Scientist: A proline sits amid the site we are looking at on ArsD, the arsenical resistance operon trans-acting repressor from Bacilli.

The target sequence is: MKSLVLFESEMCCGIKKTGAEVNKNLLYLSPTLQKIQRETNYEVERHSLTIEPNVFLENEEVKSLIDKNGISVLPITVVDGEVKKFGAYPSLKEFENFTGVNE

The starting minibinder, 84 residues long, is: PTVGEEADAAFADAERAYDDAVRRGLVVNQEIADRFHQIYDNFLGVYEESAREGGDGDEENVRTRRDLLRWFRRTVEQFFAELQ

A model of the two together, with the target as the first chain:
């Protein structure tokens, strides 16, 4: 099964205005996910803690990470059922490594 | 305290933080107000569904509700920190 799942904590109206590194990766996130979905066999899902807290409670690995580290561990990137990154959104290169996108 | 009492406190504390933010002029538009209420209602809804599924003697259910309340408190904390 090819799956890419992002667990996110989007709170208010967007990302903090002074978080330059987080803002950069977030700027490219939607185009990158769209490309992955179009060009690979990965099924892409995104879940927000503020919208779907039940989904987070149902995933034991995600729940364990949050319980041990707090919600600052979000975002969490899960690829093919394995956590590949947490604490920040993947860069374009990391998404390429995870999924094979960008041929 | 029981998990019900913890829930009452968590949601009341969030309401008080919201009221304080309004008094301080931090809720500057309807989008911010709507987002807070969405967070509040979503967590409350999941809590209430879990409470209907189990009682205080259901240790796993109580733990799940407590985890949810802890996450709610941290989410509200972060929400208002981002406004400032």
């Amino acid at each position: 099964m090819k799956s890419l799942v992002l667990f996110e904590s989007e709170m208010c109206c967007g990302i903090k205005k002074t978080g330059a590194e987080v803002n950069k990766n977030l700027l490219y996130l939607s185009p990158t996910l769209q490309k992955i979905q179009r060009e690979t066999n990965y099924e892409v899902e995104r879940h927000s803690l503020t919208i779907e807290p039940n989904v987070f409670l149902e995933n034991e690995e995600v729940k364990s990470l949050i319980d041990k580290n707090g919600i600052s561990v979000l975002p969490i990137t899960v690829v093919d059922g394995e956590v590949k990154k947490f604490g920040a959104y993947p860069s374009l290169k990391e998404f390429e490594n995870f999924t094979g996108v960008n041929e | 305290p029981t998990v019900g009492e913890e829930a009452d406190a968590a949601f009341a504390d969030a309401e008080r933080a919201y009221d304080d933010a309004v008094r301080r002029g931090l809720v500057v538009n309807q989008e911010i107000a709507d987002r807070f209420h969405q967070i509040y209602d979503n967590f409350l809804g999941v809590y209430e569904e879990s409470a209907r599924e189990g009682g205080d003697g259901d240790e796993e259910n109580v733990r799940t509700r407590r985890d949810l309340l802890r996450w709610f408190r941290r989410t509200v904390e972060q929400f208002f920190a981002e406004l400032q």

How does it meet that proline, and how are edits assessed?

Colleague: Binder helices 2 and 3 lie against the proline, target P53, and the surrounding helices and loops. Every structure and every effect on binding here is computed, not measured.

Scientist: What does R74Q, on binder helix 3, do?

Colleague: Predicted affinity increases greatly. Arginine only rests against target I71, whereas glutamine also hydrogen-bonds to its backbone, probably anchoring the helix more precisely. This design becomes the running best, and each edit builds on whichever design holds that place.

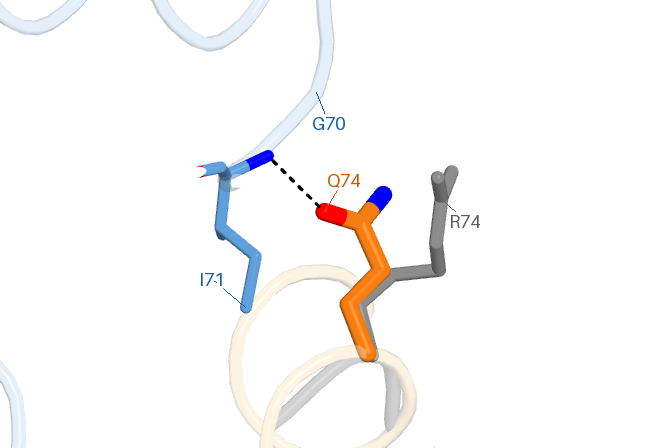
R74Q beside target G70 and I71, with the old side chain gray, the new one orange and target residues blue. These views use one predicted model apiece and draw its polar contacts as dashes; some don't hold up in repeat predictions, and the text doesn't count them.

Scientist: And Q78R, one turn along?

Colleague: Predicted binding is essentially unchanged. Glutamine grazes target I71, while arginine sits against it and hydrogen-bonds to target S9. Binder R35 loses its hydrogen bond to target T50, perhaps offsetting the gain. The running best stands.

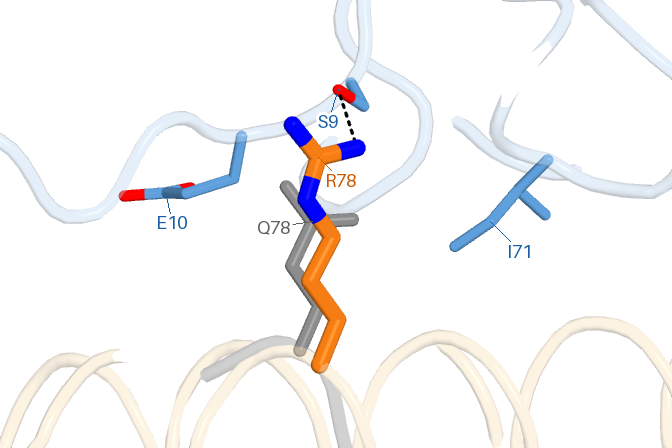
Q78R with target S9, E10 and I71.

Scientist: What about T64V, early in helix 3?

Colleague: It is predicted to impair binding severely, so threonine stays. Both side chains touch target L57, and the contacts don't explain the drop. Since their shapes are similar, the hydroxyl may matter.

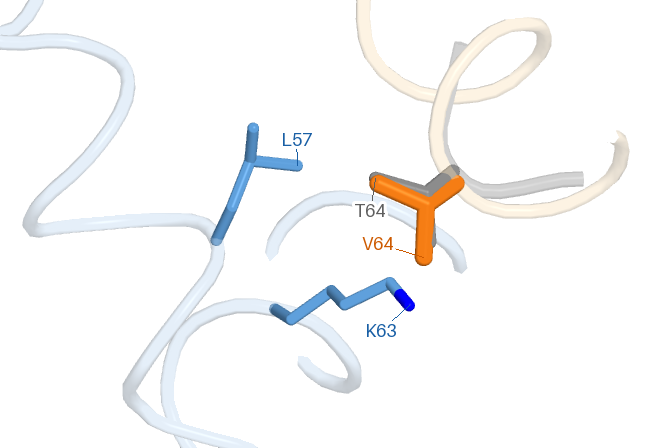
T64V near target L57 and K63.

Scientist: How does E82W fare, at that helix's far end?

Colleague: Predicted affinity holds about level, and the edit is dropped. Glutamate lies against target M11, while tryptophan only brushes target C12, K16 and K17, apparently finding no pocket. The bond from binder R35 to target T50 is again lost.

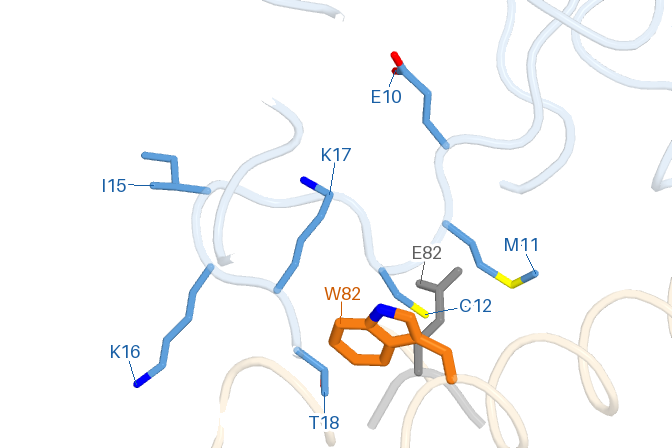
E82W with target M11, C12, K16 and K17.

Scientist: What happens with Q74I?

Colleague: That design is predicted to bind far worse. Isoleucine still touches target I71, but its side chain cannot hydrogen-bond to the backbone. This suggests that glutamine's amide is what counts, and Q74 stays.

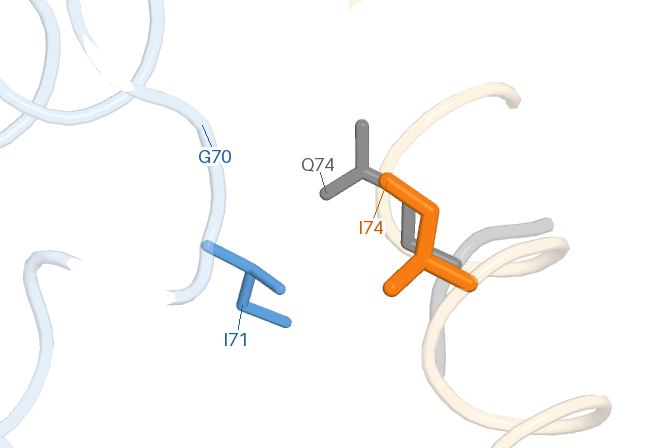
Q74I beside target G70 and I71.

Scientist: And N42Y, on helix 2?

Colleague: Predicted binding is sharply reduced, so asparagine remains. It hydrogen-bonds to the backbone of target T50 and nestles against target I51. The tyrosine design cannot be placed reliably, possibly because the ring is too large for such a close approach.

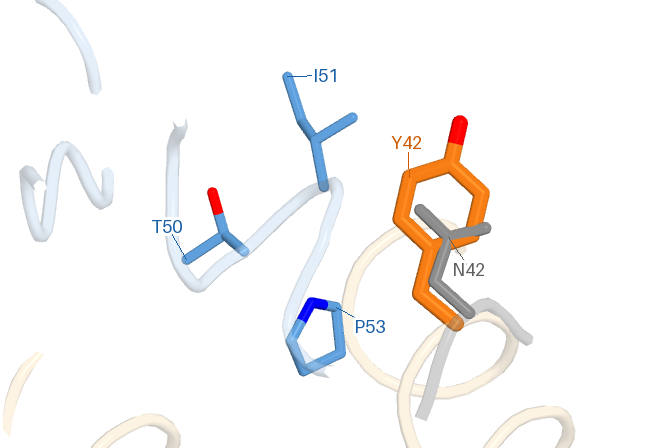
N42Y with target T50, I51 and P53.

Scientist: What of S50L, further along helix 2?

Colleague: It is predicted to improve binding and joins the running best. Serine has no consistent partner, while leucine just reaches target L57. It may extend the hydrophobic edge or stabilize the helix, though so light a touch hardly explains the gain.

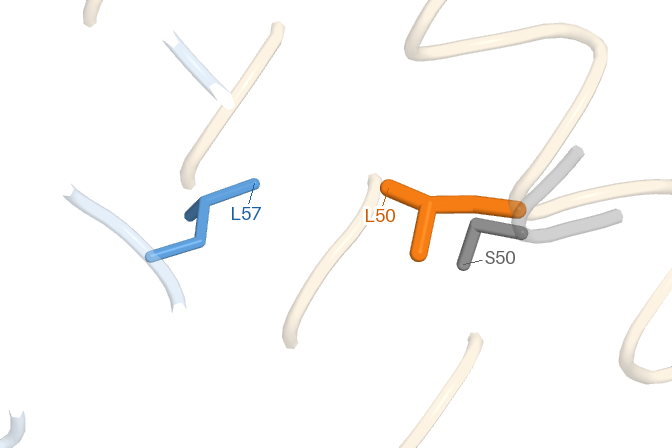
S50L near target L57.

Scientist: How about T75R, on helix 3?

Colleague: Predicted affinity decreases steeply, and threonine is kept. Arginine replaces a contact with target M11 with a salt bridge to target E10, a hydrogen bond to target T50 and contact with target I71, while binder R35 loses its own bond to T50. The new contacts look attractive, but fitting in a long, charged side chain may cost more than they repay.

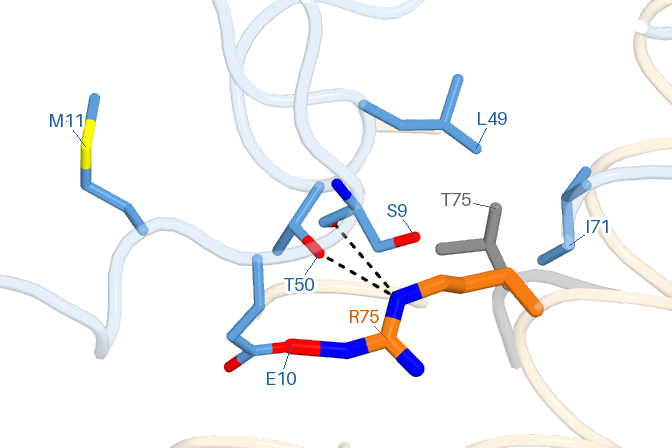
T75R among target E10, M11, T50 and I71.

Scientist: What does F43W do on helix 2?

Colleague: It is predicted to bind worse, so phenylalanine stays. Both rings lie against target L49 and P53, and tryptophan adds a hydrogen bond to the backbone of target T50. However, binder N42 loses its bond to that backbone, and binder D67 and L68 lose their packing against target K63 and L57, respectively. The larger ring seems to unsettle the interface.

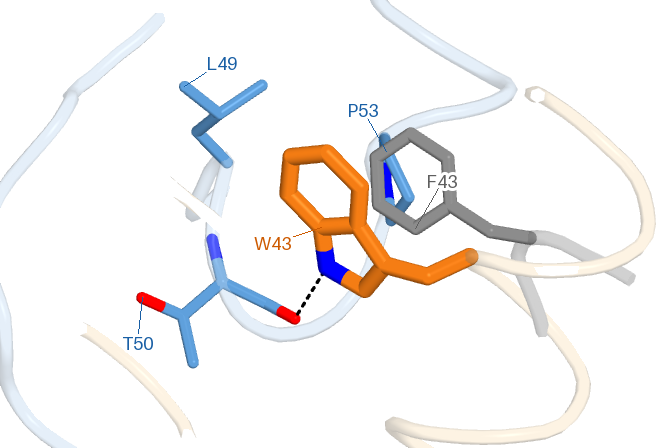
F43W with target L49, T50 and P53.

Scientist: And I39L+D67S+Q78R?

Colleague: Predicted binding is improved, and all three enter the running best. On helix 2, leucine touches target T50 as isoleucine does. On helix 3, binder D67 forms a salt bridge with target K63 but sits near the like charge of target D67. Serine gives up the bridge and hydrogen-bonds to that aspartate instead. Binder position 78 trades target M11 for a hydrogen bond to target S9, still touching target I71. Relieving repulsion plausibly helps, but no single edit can take the credit.

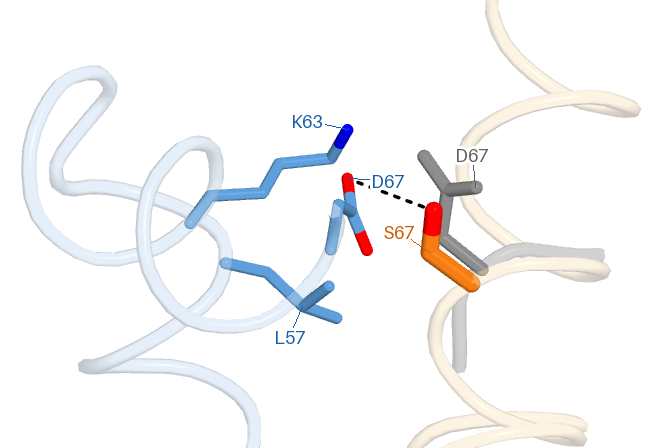
D67S with target L57, K63 and D67.

Scientist: What about R70K, also on helix 3?

Colleague: Predicted affinity stays much the same. Arginine's salt bridge to target D67 gives way to a glancing contact from lysine, suggesting the bridge is dispensable. The running best keeps arginine.

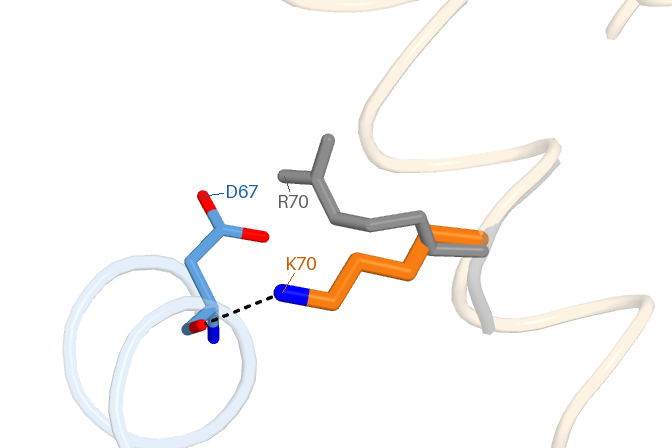
R70K beside target D67.

Scientist: And E31V, near the start of helix 2?

Colleague: Predicted binding hardly changes, so glutamate remains. It only skims target G14, and valine has no lasting contact, as fits a peripheral position. Binder R35 loses a salt bridge to target E10 at no evident cost.

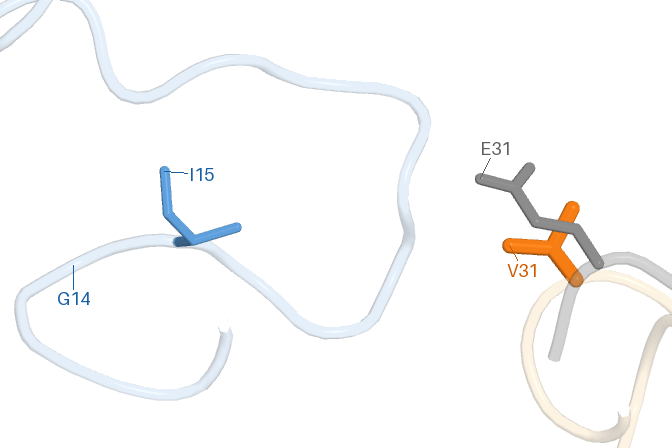
E31V near target G14 and I15.

Scientist: How does W71K+T75V+L83W fare, all on helix 3?

Colleague: It is predicted to bind much worse and is set aside. Binder W71 lies among target L49, F56, L57, K63 and I66 and hydrogen-bonds to target D67. Binder T75 now only grazes target L49, T50 and I71, and binder L83 grazes target K16. The edited design has no dependable placement. Putting a charge into a largely hydrophobic pocket is a likely cause, but the edits aren't separated.

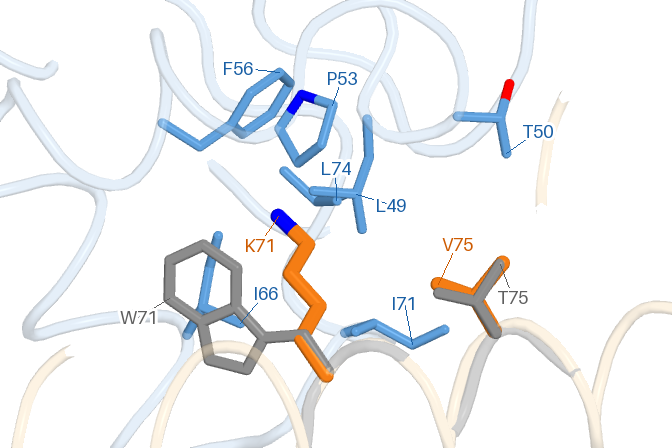
W71K and T75V laid onto the earlier design's pose, with target L49, T50, F56, I66 and I71.

Scientist: What happens with L39A+Q74E+E82K?

Colleague: Predicted affinity decreases greatly, and none is kept. The binder shifts: position 39 moves from target T50 to M11, and position 74 leaves target I71 to hydrogen-bond with target S30. Binder E82, against target K16 and near the like-charged target E10, becomes a lysine that salt-bridges target E52. Binder R78 also loses target I71. The new contacts apparently cannot replace the old, though blame can't be assigned to one edit.

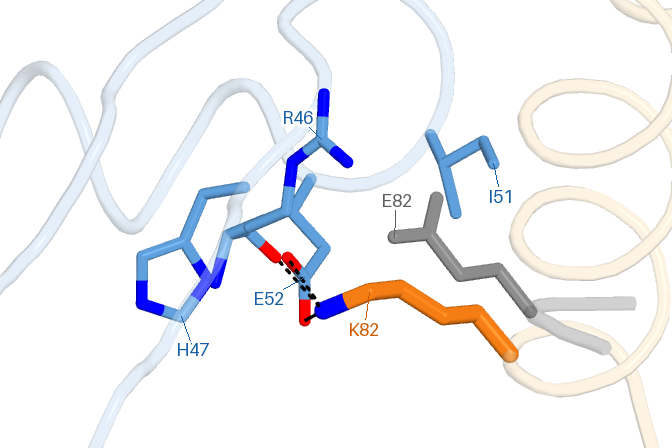
E82K with target R46, H47, I51 and E52, the old binder laid onto the new pose.

Scientist: And W71M?

Colleague: Predicted binding is roughly unchanged, and tryptophan stays. Methionine keeps target L57, K63 and I66 but loses target L49, F56 and the bond to target D67. Binder T64 gains a hydrogen bond to target K63, while binder R35 loses its bridge to target E10. A flexible hydrophobic side chain seems to fill enough of the pocket.

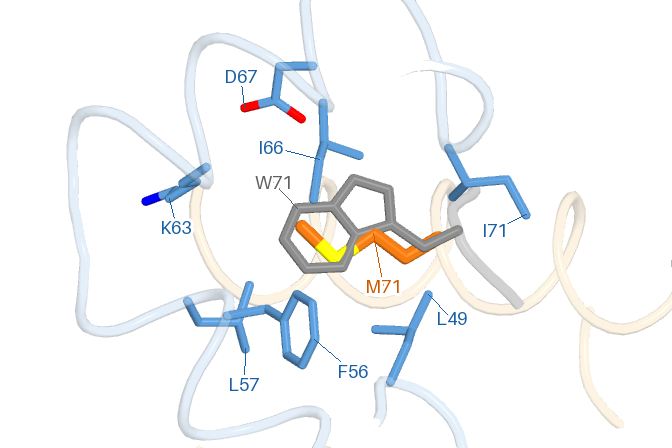
W71M among target L49, F56, L57, K63, I66 and D67.

Scientist: What does V46G do on helix 2?

Colleague: It is predicted to bind about as well. Valine rests on target P53 and N54. With glycine, the binder backbone and binder E49 both hydrogen-bond to that asparagine, perhaps compensating for the lost packing. Valine is retained.

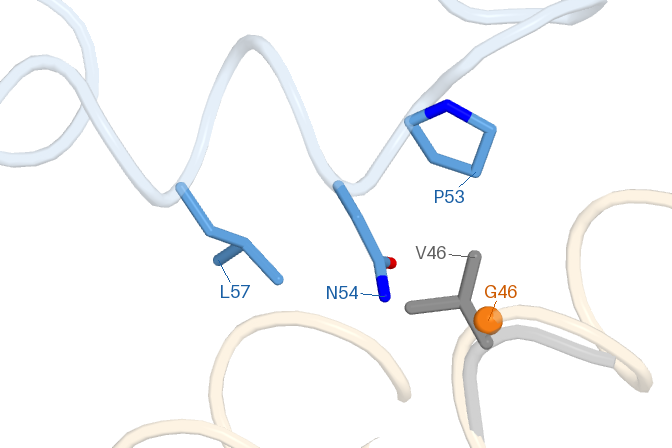
V46G with target P53, N54 and L57.

Scientist: Which design ranks highest overall?

Colleague: The one carrying I39L+S50L+D67S+R74Q+Q78R. It is predicted to bind far better than the start, with a confidently modelled interface.

Its sequence is: PTVGEEADAAFADAERAYDDAVRRGLVVNQEIADRFHQLYDNFLGVYEELAREGGDGDEENVRTRRSLLRWFRQTVERFFAELQ

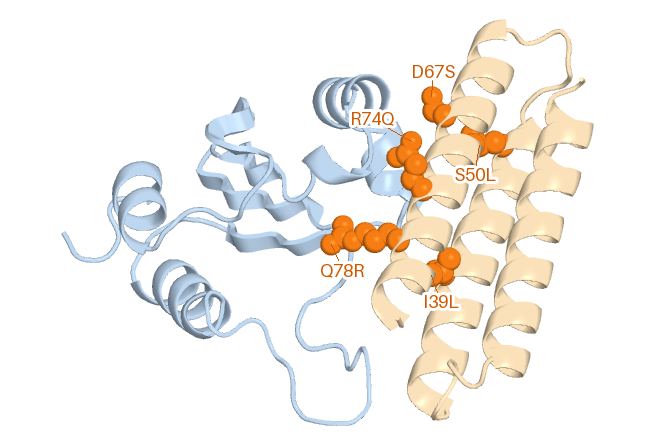
The final complex, with the target pale blue, the binder pale orange and side chains that differ from the start as orange spheres.

Scientist: So what does this target want from a binder?

Colleague: The predictions favor a hydrophobic center, with binder F43, L68 and W71 covering target L49, P53, F56, L57 and I66. Methionine also serves at 71. Beside that center they favor neutral amides that bond to the target backbone: binder N42 to target T50 and I51, and binder Q74 to target I71. They also favor threonine at binder 64 and 75, leucine at 50, and L39, S67 and R78 as a set. Binder positions 31, 46, 70 and 82 tolerate the single edits tried.

They disfavor bigger side chains at binder 42 and 43, valine at 64, isoleucine at 74 and arginine at 75. Lysine at 71 and glutamate at 74 are suspect too, though seen only alongside other edits.